# Nanobody variants against Arthrobacter acylphosphatase

Target, acylphosphatase from Arthrobacter: MNSPQSPSGSARDQIRVTARVSGLVQGVGFRYRVMRQALKLGLTGTVINQADGSVAITAEGLPSALDGLMEWVRSPSAPGAVENVEERHSPATGEFNGFDAG

Starting nanobody, numbered sequentially along the chain: DVQLVESGGGLVQPGGSLRLSCAASGFTISNYIMGWFRQAPGKEREFIGAIRVDLDGLYYAVSVKGRFTISRDNSKNTLYLQMNSLRPEDTAVYYCAADPVSSIDSDDFDYWGQGTLVTVSS

Predicted starting complex, target first:
């Protein structure tokens, strides 16, 4: 059973990145690769296709791991052709148990 | 020598349950993303779920979420797939696969088992 709280707080709180990734990013294996990267970085969250052709990423974890994910998303290693990444940071909620694709 | 050996496949009625095992040798599963795939006749291979063993990070495909559970026993170096509420469309050869956590830019999972057949039929 995981600890329910950190009363003194750690030196690093987990954060949430909410991102919308635009470009040729659906139908190119992008969500599968994001899920694998997220699991390897110890992140939880979701990666979901949007009706407008973009992909929405919500990821929670350590700031360094999230930086690694978002750097990879913007890199040439990401499948397809990423044209724009909007991202926002907020405190993590802890609501995710793994990483899902939708 | 790396090996993944699936077992536990068989014939089961719709609505039934089955537990698959994947015994790993030649590596320690705690350093891996361990995954389950399936391939029905005439279909492309489907990635159905994974666990990052050292962190218990989980992924499930929408088609199996809520019905299938991935777990492991590190002392036996073994991965499990508990399949509940089975349907005829779950009929497939089920494969275990391993993906090193340290391999950041690999295209796919590195190691694969031979598969175990699951048939869901009345």
């Amino acid at each position: 059973m995981n600890s329910p709280q950190s009363p003194s707080g750690s030196a690093r709180d987990q954060i949430r990145v909410t991102a919308r990734v635009s470009g040729l990013v659906q139908g190119v294996g992008f969500r599968y690769r994001v899920m694998r990267q997220a699991l390897k970085l110890g992140l939880t969250g979701t990666v979901i296709n949007q009706a407008d052709g973009s992909v929405a990423i919500t990821a929670e974890g350590l700031p360094s791991a999230l930086d690694g994910l978002m750097e990879w998303v913007r890199s040439p290693s990401a499948p397809g052709a990423v044209e724009n990444v909007e991202e926002r940071h907020s405190p993590a909620t802890g609501e995710f148990n793994g990483f899902d694709a939708g | 020598d790396v090996q993944l050996v699936e077992s536990g496949g068989g014939l089961v009625q719709p609505g039934g349950s089955l537990r698959l095992s994947c015994a790993a040798s030649g590596f320690t599963i705690s350093n891996y993303i361990m995954g389950w795939f399936r391939q029905a006749p005439g279909k492309e291979r489907e990635f159905i779920g994974a666990i990052r063993v050292d962190l218990d990070g989980l992924y499930y495909a929408v088609s199996v979420k809520g019905r299938f559970t991935i777990s492991r026993d590190n002392s036996k170096n073994t991965l499990y797939l508990q399949m509940n509420s089975l349907r005829p469309e779950d009929t497939a050869v089920y494969y275990c696969a391993a993906d090193p956590v340290s391999s950041i830019d690999s295209d796919d999972f590195d190691y694969w088992g031979q598969g175990t057949l699951v048939t869901v039929s009345s």

All structures and effects on binding reported here were computed rather than measured.

## 1. Ser103→Asn + Ile104→Leu

Under Ser103→Asn + Ile104→Leu in the binder's CDR3, predicted affinity for the target went up. Position 103 kept its backbone hydrogen bond to target Lys40. Ile104 had only grazed target Gln37 and Lys40, whereas Leu104 packed against Lys40. Better contact with the lysine's hydrocarbon stem may have helped, but neither mutation was tested alone. Both entered the baseline, the best design so far.

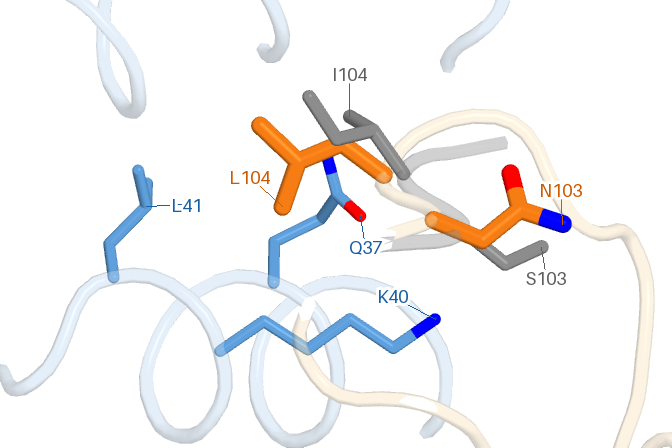
Ser103→Asn + Ile104→Leu beside target Gln37, Lys40 and Leu41, with old side chains gray, new ones orange and target residues blue. In every panel, a dashed line is a polar contact in that particular model; the discussion ignores those that don't recur across predictions.

## 2. Gly57→Arg

According to the prediction, Gly57→Arg in CDR2 made the binder far worse at holding the target. Gly57 had made slight contact with target Leu39 and Asn97, and the arginine variant could not be placed reliably. A long, positively charged side chain may have been a poor match for the surface around that leucine. The baseline kept glycine.

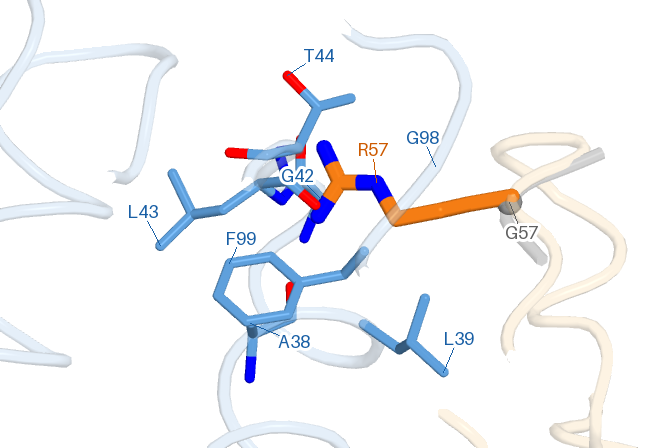
Gly57→Arg, laid onto the earlier design's pose, near target Leu39, Gly42, Thr44 and Gly98.

## 3. Arg52→Val + Tyr59→Leu

The Arg52→Val + Tyr59→Leu variant was predicted to engage the target far less strongly than the baseline did. In CDR2, Arg52 had hydrogen-bonded to the backbone of target Leu39 and Lys40, while Tyr59 had rested against target Met35, Asp100 and Ala101. No dependable pose emerged. Valine's side chain cannot donate hydrogen bonds and leucine lacks a broad ring, so either mutation could have been responsible. Neither was kept.

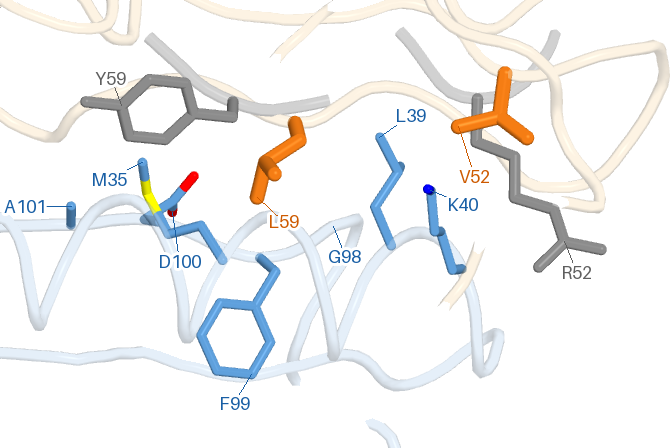
Arg52→Val + Tyr59→Leu with target Met35, Leu39, Lys40, Asp100 and Ala101.

## 4. Ser106→Asn

Variant Ser106→Asn gave a predicted affinity gain. Before and after, this CDR3 residue hydrogen-bonded to target Arg36 through its backbone, and to target Arg36 and Lys40 through its side chain. The amide may have offered better reach or geometry, but the unchanged contacts did not explain the gain. Asn106 joined the baseline.

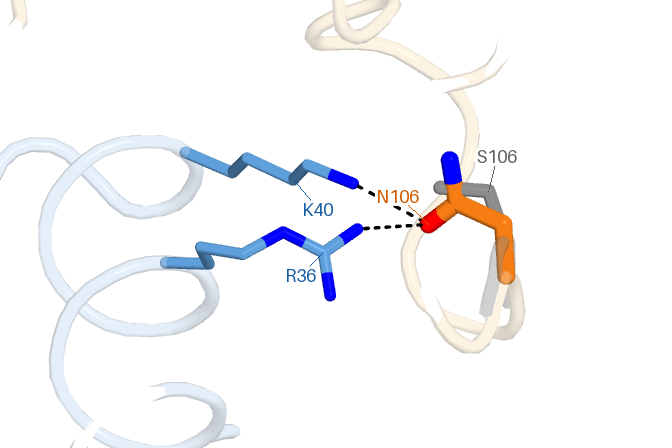
Ser106→Asn beside target Arg36 and Lys40.

## 5. Gly57→Ile

Gly57→Ile likely made the nanobody a tighter binder than the baseline, as modelled. Where glycine had scarcely reached target Leu39, Ile57 packed against target Leu39, Gly42, Thr44 and Gly98. Set beside the arginine result, this suggested that CDR2 had room here for a compact, nonpolar side chain, which covered surface that glycine left open. Ile57 was carried forward.

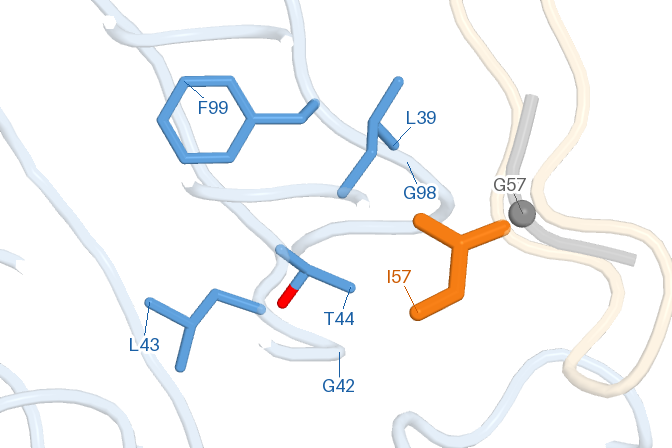
Gly57→Ile among target Leu39, Gly42, Thr44 and Gly98.

## 6. Asp99→Asn

Under Asp99→Asn in CDR3, predicted affinity went down sharply. Binder Asp99 had formed salt bridges with target Arg36 and Lys40, which lie about one helical turn apart. The variant had no reliable pose. Because asparagine is nearly the same size and shape as aspartate, the missing negative charge was the most plausible cause. The baseline stood.

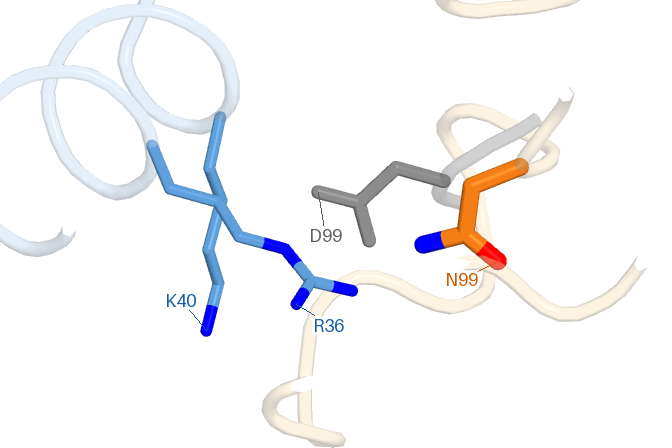
Asp99→Asn facing target Arg36 and Lys40.

## 7. Asp99→Met

According to the prediction, Asp99→Met made the binder much worse at holding the target. Methionine removed the carboxylate that had paired with target Arg36 and Lys40, and the arrangement of the complex became uncertain. A flexible hydrophobic chain apparently could not substitute for charge pairing with these basic residues. Asp99 was retained.

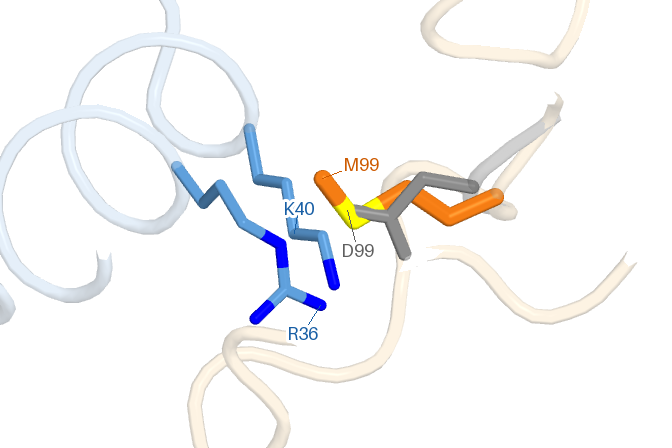
Asp99→Met, superimposed on the earlier design's pose, with target Arg36 and Lys40.

## 8. Asp99→Gln + Val101→Asp

The Asp99→Gln + Val101→Asp variant engaged the target far less strongly than the baseline did in the computation. Glutamine could not keep the salt bridges to target Arg36 and Lys40, and the new acid replaced a CDR3 valine that had only brushed Lys40. No trustworthy pose resulted. An acid two residues along did not rescue the variant, although its own effect was not isolated. Both mutations were dropped.

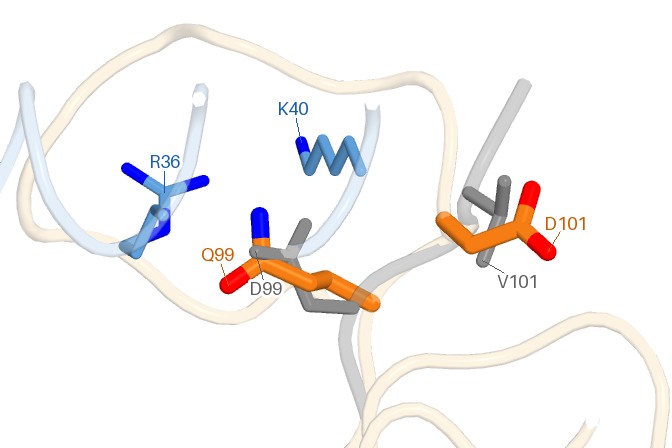
Asp99→Gln + Val101→Asp, laid onto the earlier design's pose, near target Arg36 and Lys40.

## 9. Asp108→Gln

Variant Asp108→Gln showed a predicted affinity loss. In CDR3, Asp108 had both hydrogen-bonded to and leaned on target Tyr32, with a backbone hydrogen bond to target Arg36. Gln108 kept only a glancing contact with Arg36. Binder Phe37 also lost its packing with target Tyr32, as did binder Tyr59 with target Phe99 and Asp100, suggesting that the longer, neutral side chain shifted the wider interface. The baseline was unchanged.

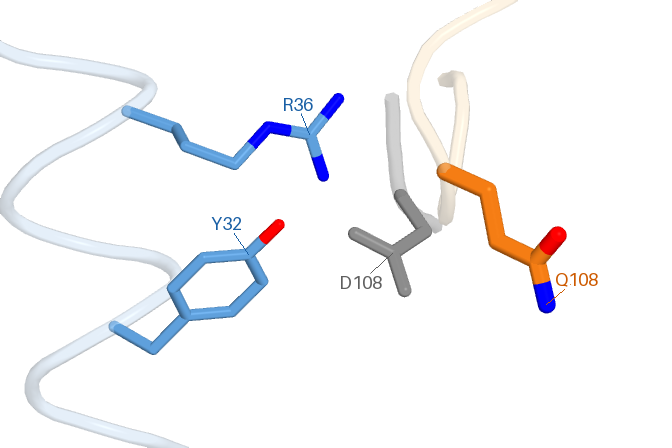
Asp108→Gln beside target Tyr32 and Arg36.

## 10. Leu104→Phe

Leu104→Phe was predicted to make the binder neither appreciably tighter nor looser than the baseline. Phenylalanine preserved the packing against target Lys40 and also reached target Leu41. The added contact brought no clear benefit, so the position seemed to accept either bulky hydrophobic residue. Leu104 stayed in the baseline.

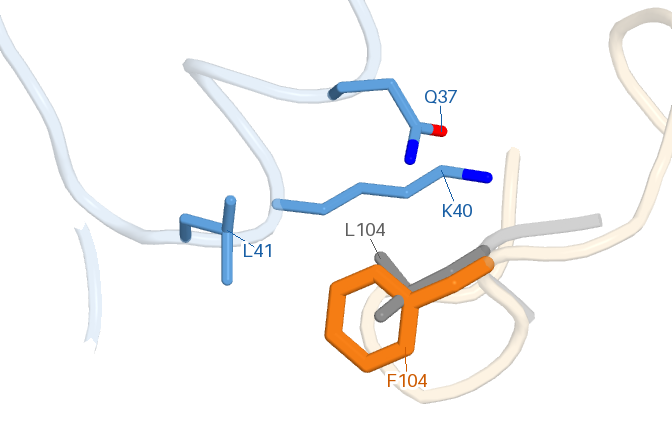
Leu104→Phe with target Gln37, Lys40 and Leu41.

## 11. Asp108→Trp

Under Asp108→Trp, computed affinity fell steeply. Tryptophan lost the aspartate's hold on target Tyr32 and only skimmed target Arg36. Binder Phe37 and Phe109 no longer packed against target Tyr32, nor binder Tyr59 against target Phe99. The large ring probably could not fit where a short polar group had sat, consistent with the milder loss for glutamine. Asp108 was kept.

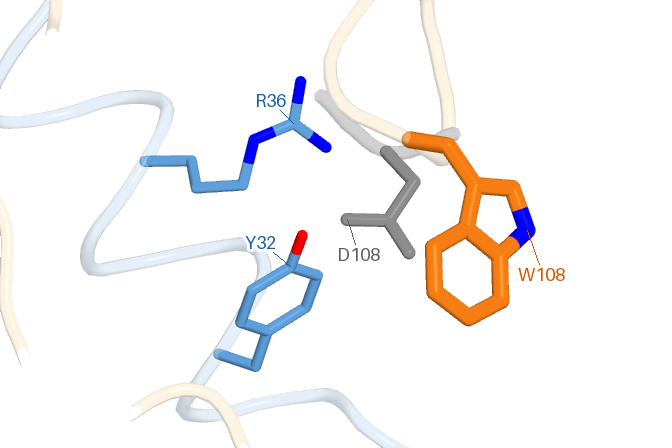
Asp108→Trp near target Tyr32 and Arg36.

## 12. Tyr59→Gly + Asp99→Gln

According to the prediction, Tyr59→Gly + Asp99→Gln left the binder far worse at holding the target. Glycine removed the ring that had covered target Met35, Phe99 and Asp100, while glutamine removed the charge facing target Arg36 and Lys40. The binder could not be positioned with confidence, and the loss could not be apportioned between CDR2 and CDR3. Neither mutation advanced.

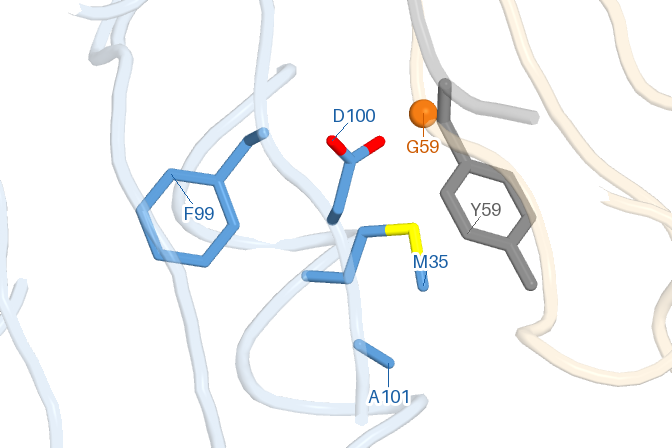
The Tyr59→Gly mutation with target Met35, Phe99, Asp100 and Ala101.

## 13. Ile57→Leu + Asp99→Ile

The Ile57→Leu + Asp99→Ile variant was modelled as engaging the target much less strongly than the baseline did. Ile57 had lain against target Leu39, Gly42, Thr44 and Gly98, and Asp99 had paired with target Arg36 and Lys40. The new pose was too uncertain to interpret. Earlier single mutations suggested that losing Asp99 was sufficient explanation, leaving the effect of Leu57 unknown. The baseline remained.

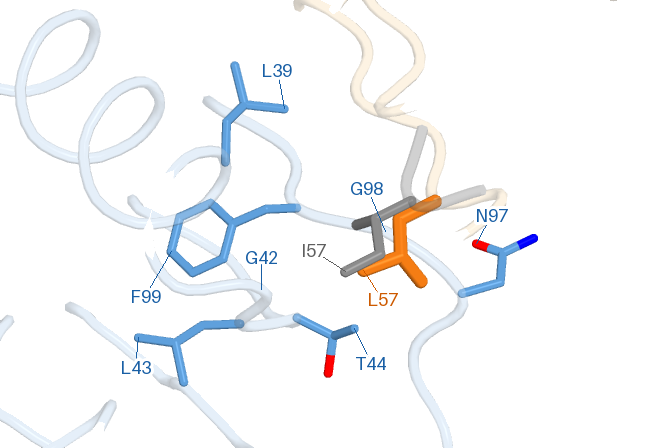
The Ile57→Leu mutation among target Leu39, Gly42, Thr44 and Gly98.

## 14. Leu104→Gly

Variant Leu104→Gly produced a large predicted affinity loss. Packing against target Lys40 dwindled to marginal contact. Binder Asn106 also lost hydrogen bonds to target Arg36 and Lys40, and binder Phe37 lost its packing with target Tyr32. Since phenylalanine had been tolerated, bulk at 104 probably helped seat the CDR3 loop, while glycine left it too flexible. Leu104 was retained.

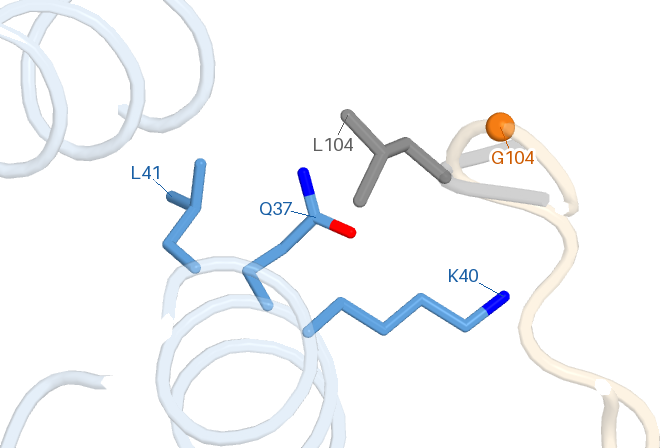
Leu104→Gly beside target Gln37, Lys40 and Leu41.

## 15. Arg52→Lys + Tyr59→Pro

By the prediction, Arg52→Lys + Tyr59→Pro likely made a far looser binder than the baseline. Lysine kept the charge but lacked the guanidinium group suited to bonding with the backbone of target Leu39 and Lys40. Proline removed the aromatic surface against target Met35, Phe99 and Asp100 and may have distorted the binder's strand. With no reliable pose and neither mutation tested alone, the cause stayed open. Both were discarded.

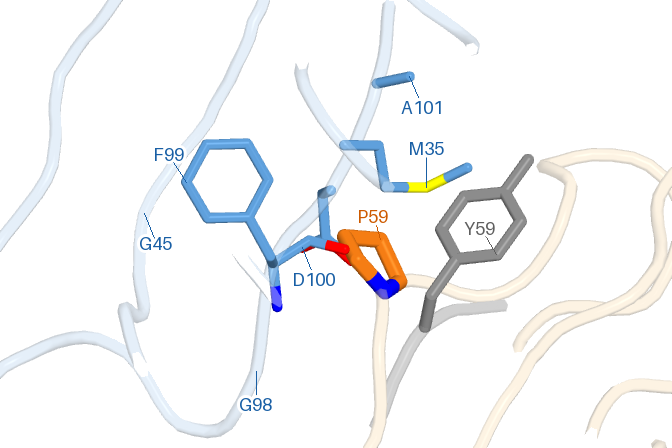
The Tyr59→Pro mutation, laid onto the earlier design's pose, with target Met35, Phe99, Asp100 and Ala101.

## 16. Asp99→Thr

Under Asp99→Thr, expected affinity dropped a long way. Threonine's hydroxyl could not reproduce the salt bridges to target Arg36 and Lys40, and no well-defined complex was obtained. As with asparagine, being small and polar appeared insufficient without the charge. The baseline kept Asp99.

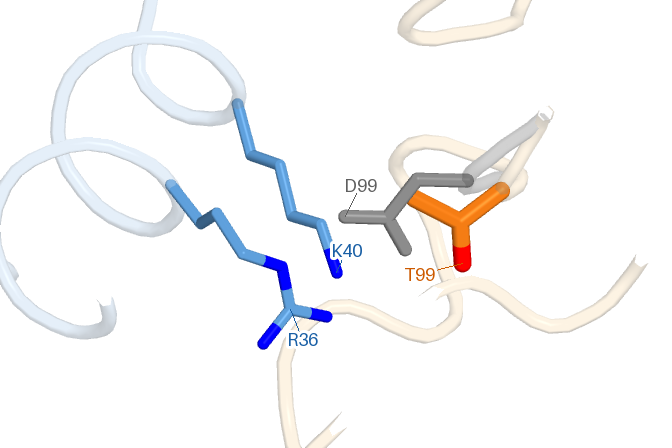
Asp99→Thr, superimposed on the earlier design's pose, near target Arg36 and Lys40.

## 17. Asn106→Tyr

According to the prediction, Asn106→Tyr made the binder much worse at holding the target. Hydrogen bonds to target Arg36 and Lys40 gave way to faint contact with Arg36. Binder Asp108 lost its hydrogen bond and packing with target Tyr32, and binder Phe37 lost its packing there too. Serine and asparagine had both fitted, so the bulky ring probably displaced this stretch of CDR3. Asn106 stayed.

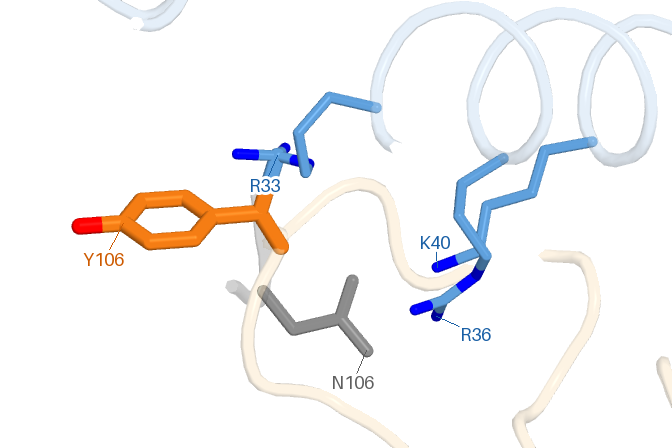
Asn106→Tyr with target Arg33, Arg36 and Lys40.

## 18. Leu58→Thr + Asp99→Met

The Leu58→Thr + Asp99→Met variant was predicted to engage the target far less strongly than the baseline did. Leu58 in CDR2 had shared a backbone-to-backbone hydrogen bond with target Phe99. Threonine could in principle keep that bond, but the pose was too uncertain to tell. Asp99→Met alone had already caused a large loss, presumably by removing the salt bridges to target Arg36 and Lys40, so Thr58 could not be judged. Neither was adopted.

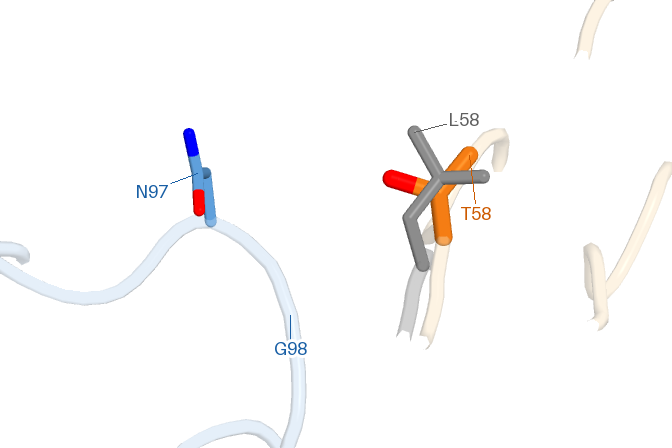
The Leu58→Thr mutation beside target Asn97 and Gly98.

## The best design and what the target favored

Best design overall: DVQLVESGGGLVQPGGSLRLSCAASGFTISNYIMGWFRQAPGKEREFIGAIRVDLDILYYAVSVKGRFTISRDNSKNTLYLQMNSLRPEDTAVYYCAADPVSNLDNDDFDYWGQGTLVTVSS

This design carried Gly57→Ile + Ser103→Asn + Ile104→Leu + Ser106→Asn. Its predicted binding was far better than that of the starting nanobody, and its interface was modelled with confidence.

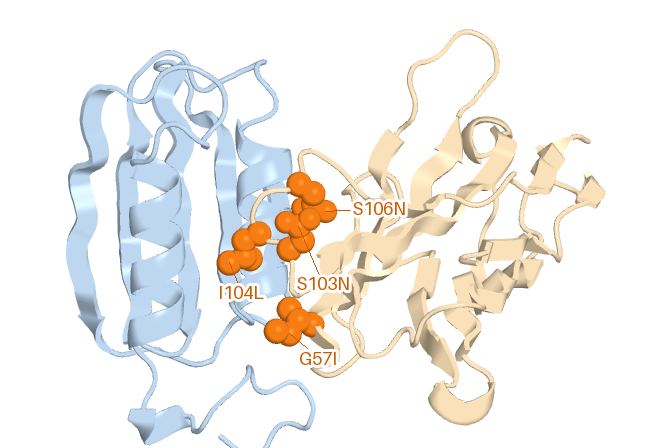
The whole final complex, with the target pale blue, the binder pale orange and side chains that differ from the start as orange spheres.

The predictions favored a CDR3 that complemented the target helix bearing Tyr32, Arg36 and Lys40. That meant a negatively charged aspartate at binder position 99, a bulky hydrophobic residue such as leucine or phenylalanine at 104, a small hydrogen-bonding residue at 106, preferably asparagine, and a short acidic side chain at 108.

In CDR2, they favored nonpolar isoleucine at 57 against the patch around target Leu39. They also favored keeping Arg52 as a hydrogen-bond donor and Tyr59 as an aromatic surface, although these were only mutated in combinations.

Other supporting contacts were never tested in isolation. Binder Phe37, Phe47 and Phe109 gathered around target Tyr32, binder Ile33 lay against target Leu39 and Lys40, and binder Leu58 paired with the backbone of target Phe99. Binder Lys65 and Asp107 formed salt bridges with target Asp100 and Arg33, respectively.

The predictions argued against neutral residues at binder position 99, arginine at 57, glycine at 104, tyrosine at 106, and glutamine or tryptophan at 108. Overall, they favored adding nonpolar packing where there was room while preserving the short, charged and polar side chains that met the target's basic helix.